The target is bacterial ribosome-binding factor A: MESNRQKKISKILQQDLADILQGAARKGGLKGIIISVSKVSVTTDLSIAKVYLSVFPSGKADEILAGIKANTPLIKHEVSQRTKNQLRRTPNFMFFIDDSLDYIEKIDKSLKGIDNPINP

The starting binder is a nanobody, numbered sequentially along its chain: QVQLVESGGGMVQPGGSLRLSCAASGFTIRGYVMSWVRRAPGKGPEWVSTIIEIFGLTSYADSVKGRFTISRDNAKNTLYLQMNSLKPEDTALYYCATDGYSPSDGLDHWGQGTQVTVSS

Predicted structure:
């Protein structure tokens, strides 16, 4: 079970990472590609953040993940600039694809008949 | 002082090639989304190509796809546009431009442009 501090940091990082990644995709003209941050899990010592990404279409996921992994220092720098008043130190990021979003999307559709609001 | 200087334009016959350069000073291009934009006589700005370093990806307008290649040399802090199979409709003033990675970052800087003229 995560502490209240771990939960707070995870939410902050999730929001900042989502803004950075989706902003870059939009400004880069990546037509038809949606990148979202489904979960951030921070270690108890707050040194590592595991970041789970959802990429649509799923066939693009490996390519996007490889680029993000190669440019993690740049992403960490961008996050640290946005969080410097909230965090003394930005965790080191590890990035993963979260294929459990197919399950979450299925649940959202079942609750509706409602389209998933993540897909613009 | 932040500065972008485009060069490499000129006159060329249809089917010819040119390589444009954009030398950056006062900032590191690796920290930005970098784009080429062109303005043809009597027309508004048209996006040409973008390189998105945090994804390791490039994108192109449909009108130039397969003919133009964007690249960068981080050691020289320089952005490039290789233009092949040039057509008269590619005649324009070509600018390089920067943008940040998040939605709140505006388009920051433009160069003065370099003229490309494609005519027989």
């Amino acid at each position: 079970m995560e502490s209240n501090r771990q939960k707070k940091i995870s939410k902050i990082l999730q929001q900042d990472l989502a803004d950075i990644l989706q902003g870059a995709a939009r400004k880069g003209g990546l037509k038809g590609i949606i990148i979202s941050v489904s979960k951030v899990s921070v270690t108890t010592d707050l040194s590592i953040a595991k970041v789970y990404l959802s990429v649509f279409p799923s066939g693009k996921a490996d390519e996007i993940l490889a680029g993000i992994k190669a440019n993690t220092p740049l992403i960490k720098h961008e996050v640290s600039q946005r969080t410097k008043n909230q965090l003394r130190r930005t965790p080191n990021f590890m990035f993963f694809i979260d294929d459990s979003l197919d399950y979450i999307e299925k649940i959202d559709k079942s609750l509706k008949g409602i389209d998933n609001p993540i897909n613009p | 002082q932040v500065q972008l200087v485009e060069s490499g334009g000129g006159m060329v016959q249809p089917g010819g090639s040119l390589r444009l350069s954009c030398a950056a000073s006062g900032f590191t291009i690796r920290g930005y989304v970098m784009s080429w934009v062109r303005r043809a006589p009597g027309k508004g700005p048209e996006w040409v190509s973008t390189i998105i370093e945090i994804f390791g990806l490039t994108s192109y307008a449909d009108s130039v796809k397969g003919r133009f290649t964007i690249s960068r040399d981080n050691a020289k802090n320089t952005l490039y546009l290789q233009m092949n199979s040039l057509k008269p409709e590619d005649t324009a003033l070509y600018y390089c431009a920067t943008d940040g990675y998040s939605p709140s970052d505006g388009l920051d800087h433009w160069g003065q442009g370099t003229q490309v003229t494609v005519s027989s």

Every structure and outcome here comes from prediction, with no affinity actually measured.

After Phe55Leu/Asp99Ser/Pro103Glu/Gly106Asp, the predicted affinity for the target is lower. The binder's Leu55 reaches less of the target's hydrophobic surface than phenylalanine does, and Ser99 gives up a salt bridge to target Lys27, which the new Asp106 only grazes. Glu103 puts a negative charge beside the target's Asp19. The electrostatics look unfavorable, though we cannot divide the blame among simultaneous mutations. The starting design remains our parent sequence, the best so far, from which the next candidate is made.

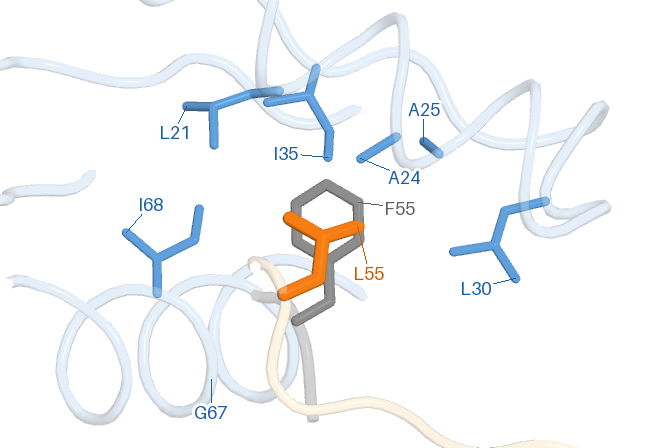
Phe55Leu is shown with the old side chain gray, the new one orange, and target residues including Leu21, Leu30 and Ile68 blue. The close-ups each come from a single predicted structure, whose polar contacts are dashed; some don't hold up in repeat predictions, and the text doesn't count them.

Computed binding affinity following Val33Leu turns out higher. This CDR1 position rests against target Lys27 both before and after. Leucine's extra reach may fit the hydrocarbon part of that lysine better, but the contacts do not settle it, and some disappear elsewhere, including the salt bridge from binder Asp105 to target Arg82. Leu33 is carried forward.

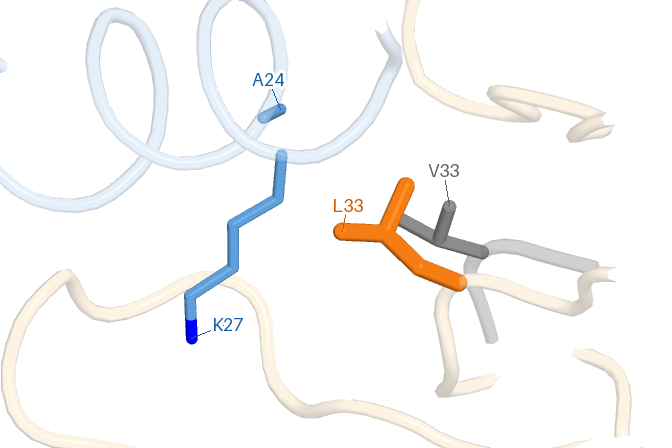
Val33Leu appears beside target Ala24 and Lys27.

Here we examine Leu33Val/Thr50Pro/Asp99Asn/Asp105Ser. Predicted binding is greatly diminished, and the candidate has no reliable placement on the target. In the parent sequence, Leu33 and Asp99 hold target Lys27 while Thr50 lies against target Gly28. Shortening the leucine, neutralizing Asp99 and introducing a proline could each disturb that arrangement. We keep none of these mutations.

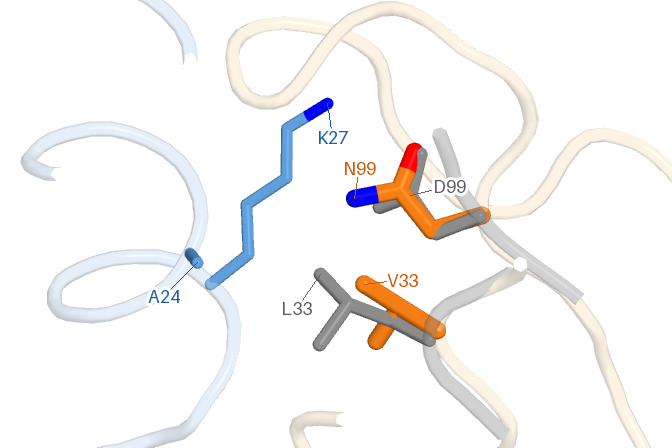
Leu33Val and Asp99Asn are overlaid on the parent's pose near target Ala24 and Lys27.

For Pro103Asp, the prediction is that binding strengthens. The proline, in CDR3, lies against target Asp19, whereas the aspartate forms a salt bridge with target Arg26. That pairing probably explains the gain. Recall that glutamate here, among other mutations, ends up near Asp19, so side-chain length or context may decide which neighbor an acid meets. Asp103 joins the parent sequence.

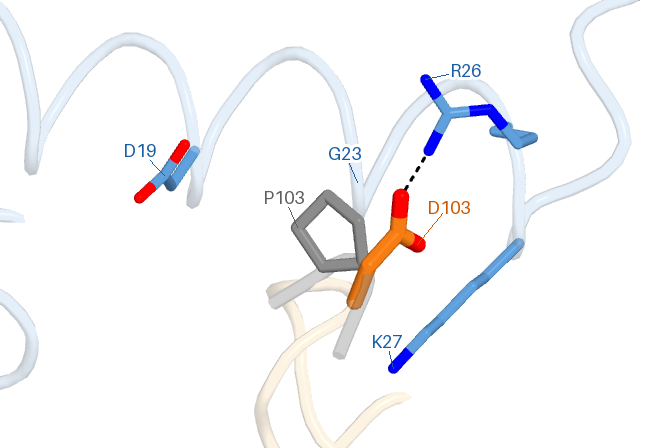
Pro103Asp is drawn with target Asp19, Gly23, Arg26 and Lys27.

Now Phe55Leu on its own: a probable wash for predicted binding. At this CDR2 position, leucine keeps the contacts with target Ala24, Ala25, Ile35 and Ile68, while losing those with Leu21 and Leu30. This hydrophobic patch apparently does not require an aromatic ring. The parent sequence retains Phe55.

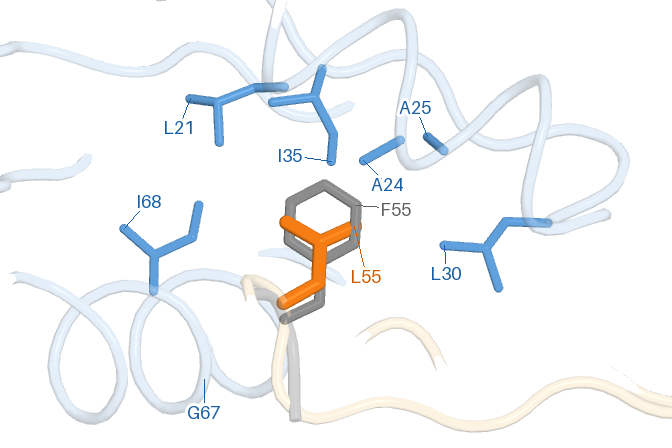
Phe55Leu is shown among target Leu21, Ala24, Ala25, Leu30, Ile35 and Ile68.

With Met34Asn/Phe55Leu/Ser104Gly/Leu107Arg in place, the binder is predicted to outperform the parent sequence. In CDR3, Leu107 has no lasting contact with the target, but Arg107 forms a salt bridge with Glu78 on a target helix. Binder positions 34 and 104 make no consistent contact before or after, and Leu55 sits as it does in the previous candidate. The new charge pair is the most visible explanation, although it is not isolated and changes in loop shape could contribute. All four mutations are carried forward.

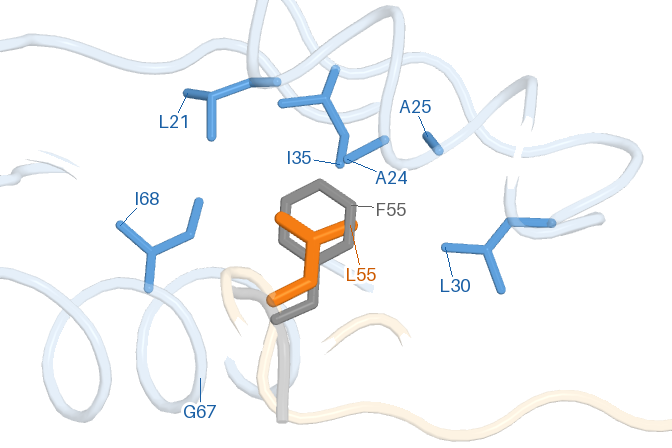
This candidate's Phe55Leu is drawn with target residues including Ala24, Ala25, Ile35 and Ile68.

After Glu53Leu/Gly56Tyr/Asp103Asn/Arg107Lys, the expected affinity is much lower, and no trustworthy complex emerges. The parent's Glu53 lies against target Leu74 and makes a backbone hydrogen bond to Asn71, while its Gly56 just brushes target Gly67 and Asn71. A tyrosine there may be too bulky. Asn103 also lacks the charge to pair with target Arg26, and Lys107 may meet target Glu78 less well. The parent sequence stands.

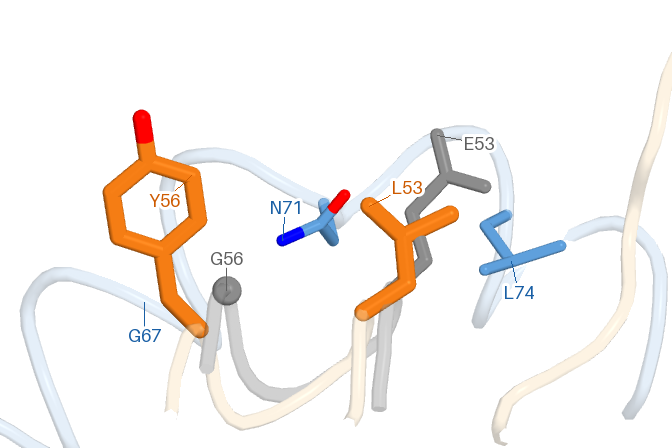
Glu53Leu and Gly56Tyr appear with target Gly67, Asn71 and Leu74.

Modelled affinity following Leu33Phe/Thr50Ala/Ile52Thr/Asp103Leu turns out far lower. The binding geometry is uncertain, so we can only reason from the parent sequence, where Thr50 and Ile52 cover target Gly28, and Ile52 also reaches target Ala24 and Leu30. Smaller residues could leave that surface poorly covered, phenylalanine could crowd target Lys27, and Leu103 cannot form the salt bridge to target Arg26. We set this candidate aside.

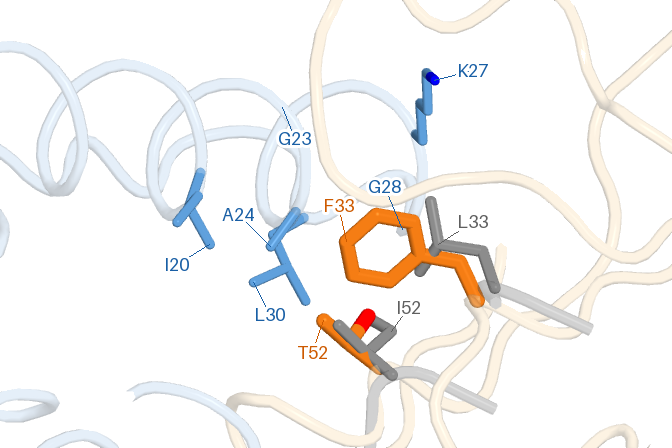
Leu33Phe and Ile52Thr are shown near target residues including Ala24, Lys27, Gly28 and Leu30.

Next we examine Tyr101Asn. Computed binding is sharply diminished. The CDR3 tyrosine lies across target Ile20, Ala24 and Glu78, with a hydrogen bond between its backbone and that of Ala24. Asparagine merely skims Glu78. The binder's Tyr32 picks up contact with Ala24, but its Asp99 loses hold of target Lys27. I infer that the ring both fills space and helps position its neighbors. Tyr101 stays.

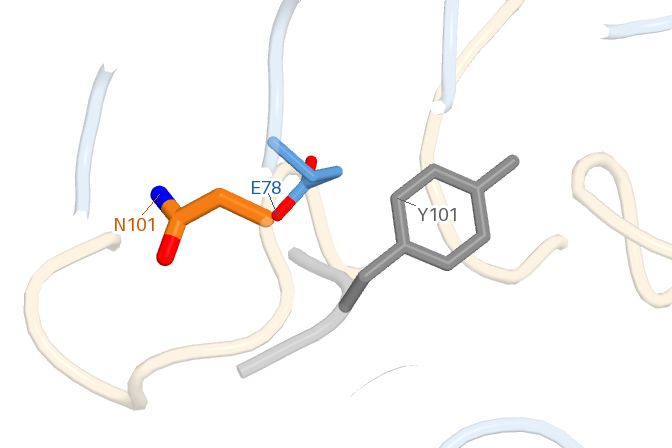
Tyr101Asn is drawn near target Glu78, with the old binder overlaid on the new pose.

For Leu55Trp, the expectation is that binding weakens greatly. Leucine fits among target Ala24, Ala25, Ile35 and Ile68, whereas the tryptophan candidate cannot be placed with confidence. Since phenylalanine is tolerated in an earlier parent, the likely problem is that the larger double ring exceeds the available space. We keep Leu55.

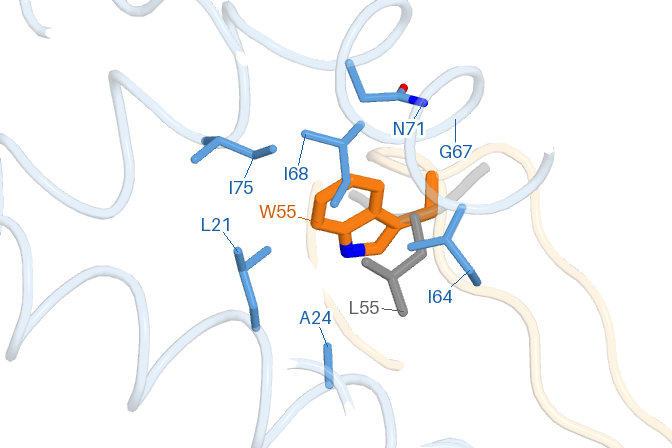
Leu55Trp is overlaid on the parent's pose among target residues including Leu21, Ala24, Ile64 and Ile68.

Now the reversion Leu33Val: a large predicted impairment. Valine still touches target Lys27, but the binder's framework residue Trp47 loses contact with target Gly29. That seems a small change for so large an effect, and the contacts explain it only partly. The direction agrees with our earlier comparison of these two residues, and Leu33 remains.

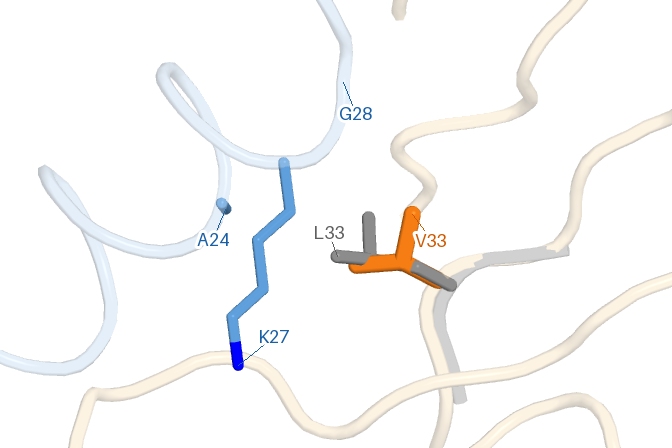
Leu33Val appears with target Ala24, Lys27 and Gly28.

With Leu55Gln in place, the binder is predicted to fall far short of the parent sequence, and its position on the target is unresolved. Glutamine would bring a polar amide into the target's patch of alanines and isoleucines. Burying that group without good hydrogen-bond partners is usually costly, which is a plausible reason here. The mutation is dropped.

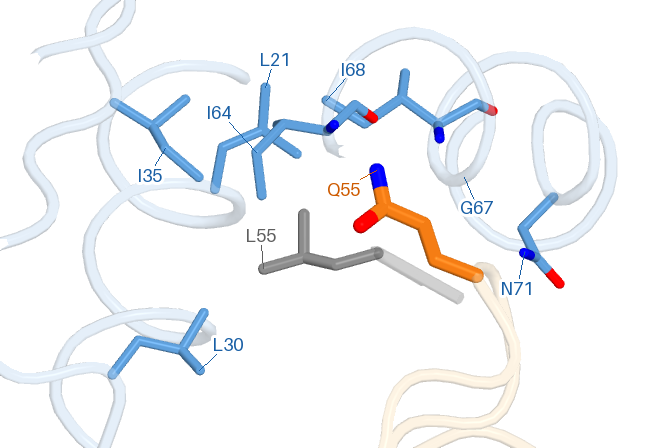
Leu55Gln is overlaid on the parent's pose near target residues including Leu21, Leu30, Ile35 and Ile68.

After Leu33Val/Glu53Arg/Asp99Glu/Gly100Ala, the computed affinity is much lower. Arg53 preserves the contacts with target Asn71 and Leu74. Val33 still touches target Lys27, and Glu99 keeps the salt bridge to it, but no longer nestles against it, while Ala100 loses glycine's backbone hydrogen bond to that lysine. The binder shifts, giving up contacts with target Ala24, Gly28 and Gly29. Leu33Val is very costly by itself, so we cannot say what the others add. The parent sequence is unchanged.

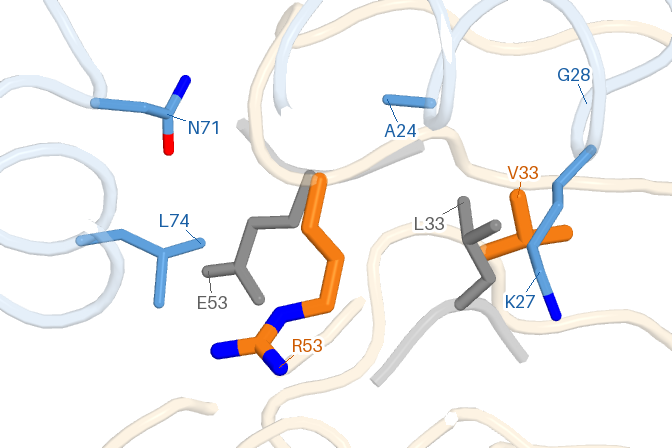
Glu53Arg and Leu33Val are drawn with target Ala24, Lys27, Gly28, Asn71 and Leu74.

Predicted affinity following Ile52Phe/Glu53Asp/Leu55Asn/Ser59Arg turns out far lower, with no dependable structure to inspect. All of these lie in CDR2. Phe52 adds bulk where isoleucine meets target Ala24, Gly28 and Leu30, and Arg59 replaces a small serine that hydrogen-bonds to the Gly28 backbone. Asp53 shortens the side chain beside target Leu74, and Asn55 makes a hydrophobic contact polar. Any of them could contribute, and none is kept.

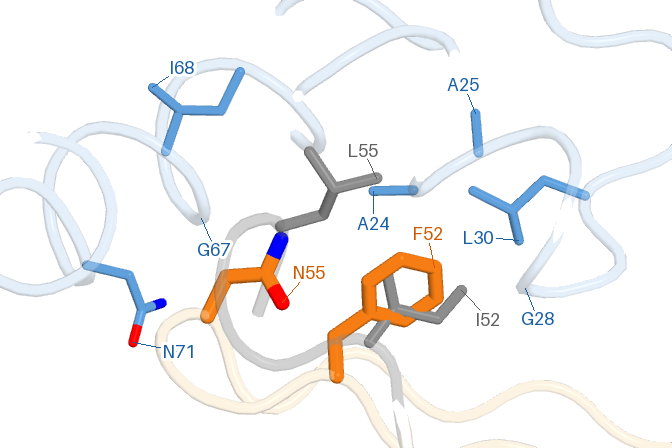
Leu55Asn and Ile52Phe are overlaid on the parent's pose near target residues including Ala24, Gly28, Leu30 and Ile68.

Here we look at Tyr101Met. Modelled binding is severely diminished. Methionine maintains contact with target Glu78 but loses Ile20 and Ala24, along with the backbone hydrogen bond, and the binder's Leu55 also comes away from Ala24. Taken with the asparagine result, this suggests that neither a flexible hydrophobic chain nor a small polar group replaces the broad, rigid ring. We retain tyrosine.

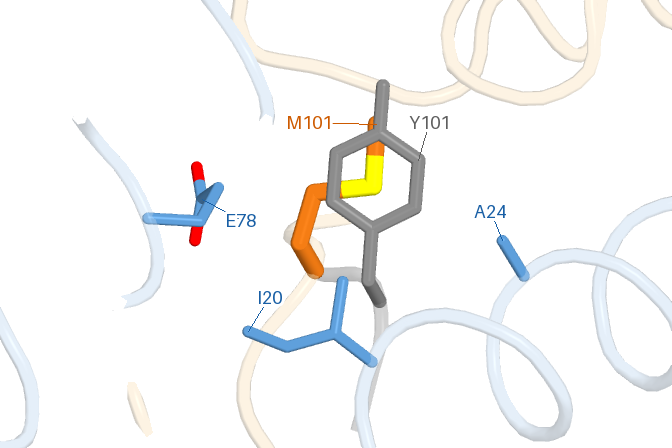
Tyr101Met is shown with target Ile20, Ala24 and Glu78.

For Leu33Phe, the prediction is that binding weakens drastically. The ring touches more of the target than leucine does, adding Ala24 and Gly28 to Lys27. Meanwhile, binder Ser102 loses its backbone hydrogen bond to target Lys27, and binder Asp103 loses its salt bridge with target Arg26. The added bulk seems to come at the expense of CDR3's polar contacts. The parent sequence keeps leucine.

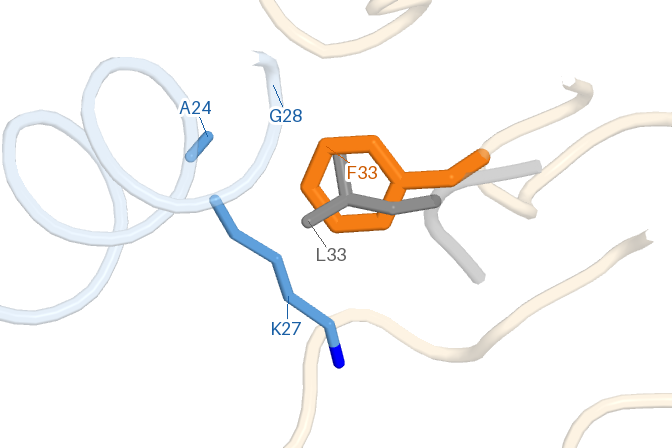
Leu33Phe appears beside target Ala24, Lys27 and Gly28.

Now Leu55Ile: a probable impairment in computed binding. Isoleucine keeps target Ala25 and gains Ile64, but loses Ala24, Ile35 and Ile68. A new contact between binder Ser102 and target Asp19 evidently does not compensate. The two isomers are alike in size and hydrophobicity, so branching next to the backbone probably suits this patch less well. Leu55 stays.

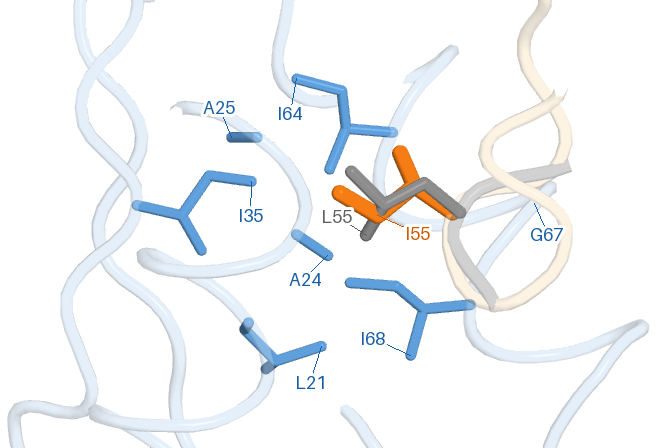
Leu55Ile is drawn among target residues including Ala24, Ala25, Ile35, Ile64 and Ile68.

The best design overall carries Val33Leu/Met34Asn/Phe55Leu/Pro103Asp/Ser104Gly/Leu107Arg. It is predicted to bind far better than the starting nanobody, and its interface is modelled with confidence.

Its sequence is: QVQLVESGGGMVQPGGSLRLSCAASGFTIRGYLNSWVRRAPGKGPEWVSTIIEILGLTSYADSVKGRFTISRDNAKNTLYLQMNSLKPEDTALYYCATDGYSDGDGRDHWGQGTQVTVSS

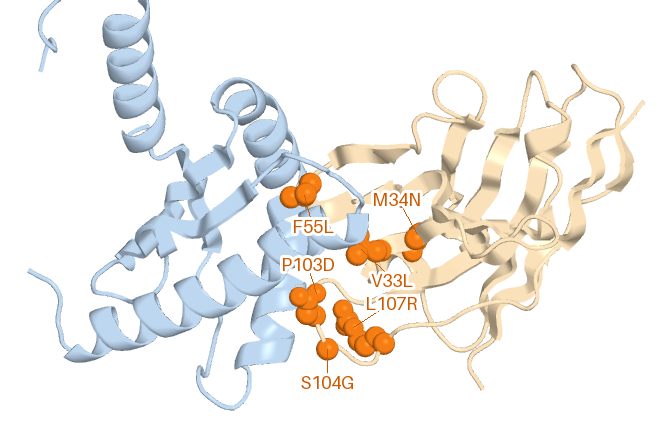
The final complex shows the target in pale blue and the binder in pale orange, with side chains that differ from the start as orange spheres.

So what does this target want from a binder? The predictions favor a close fit around its Lys27, supplied by leucine at binder position 33, aspartate at 99, and the backbones of Gly100 and Ser102. Next door, the target's Gly28, Gly29 and Leu30 are met by binder Trp47, Thr50, Ile52, Leu57 and Ser59, although none of these is tested alone. The target's hydrophobic patch around Ala25, Ile35 and Ile68 favors leucine or phenylalanine at binder position 55, and the surface spanning target Ile20, Ala24 and Glu78 favors tyrosine at 101. The predictions also favor complementary charges in CDR3: aspartate at 103 for target Arg26 and, less certainly, arginine at 107 for target Glu78.

They advise against valine or phenylalanine at binder position 33, against an oversized, polar or beta-branched residue at 55, and against trading the ring at 101 for asparagine or methionine. At these positions, the favored side chain appears to be the one that fits its patch while leaving the neighboring contacts in place.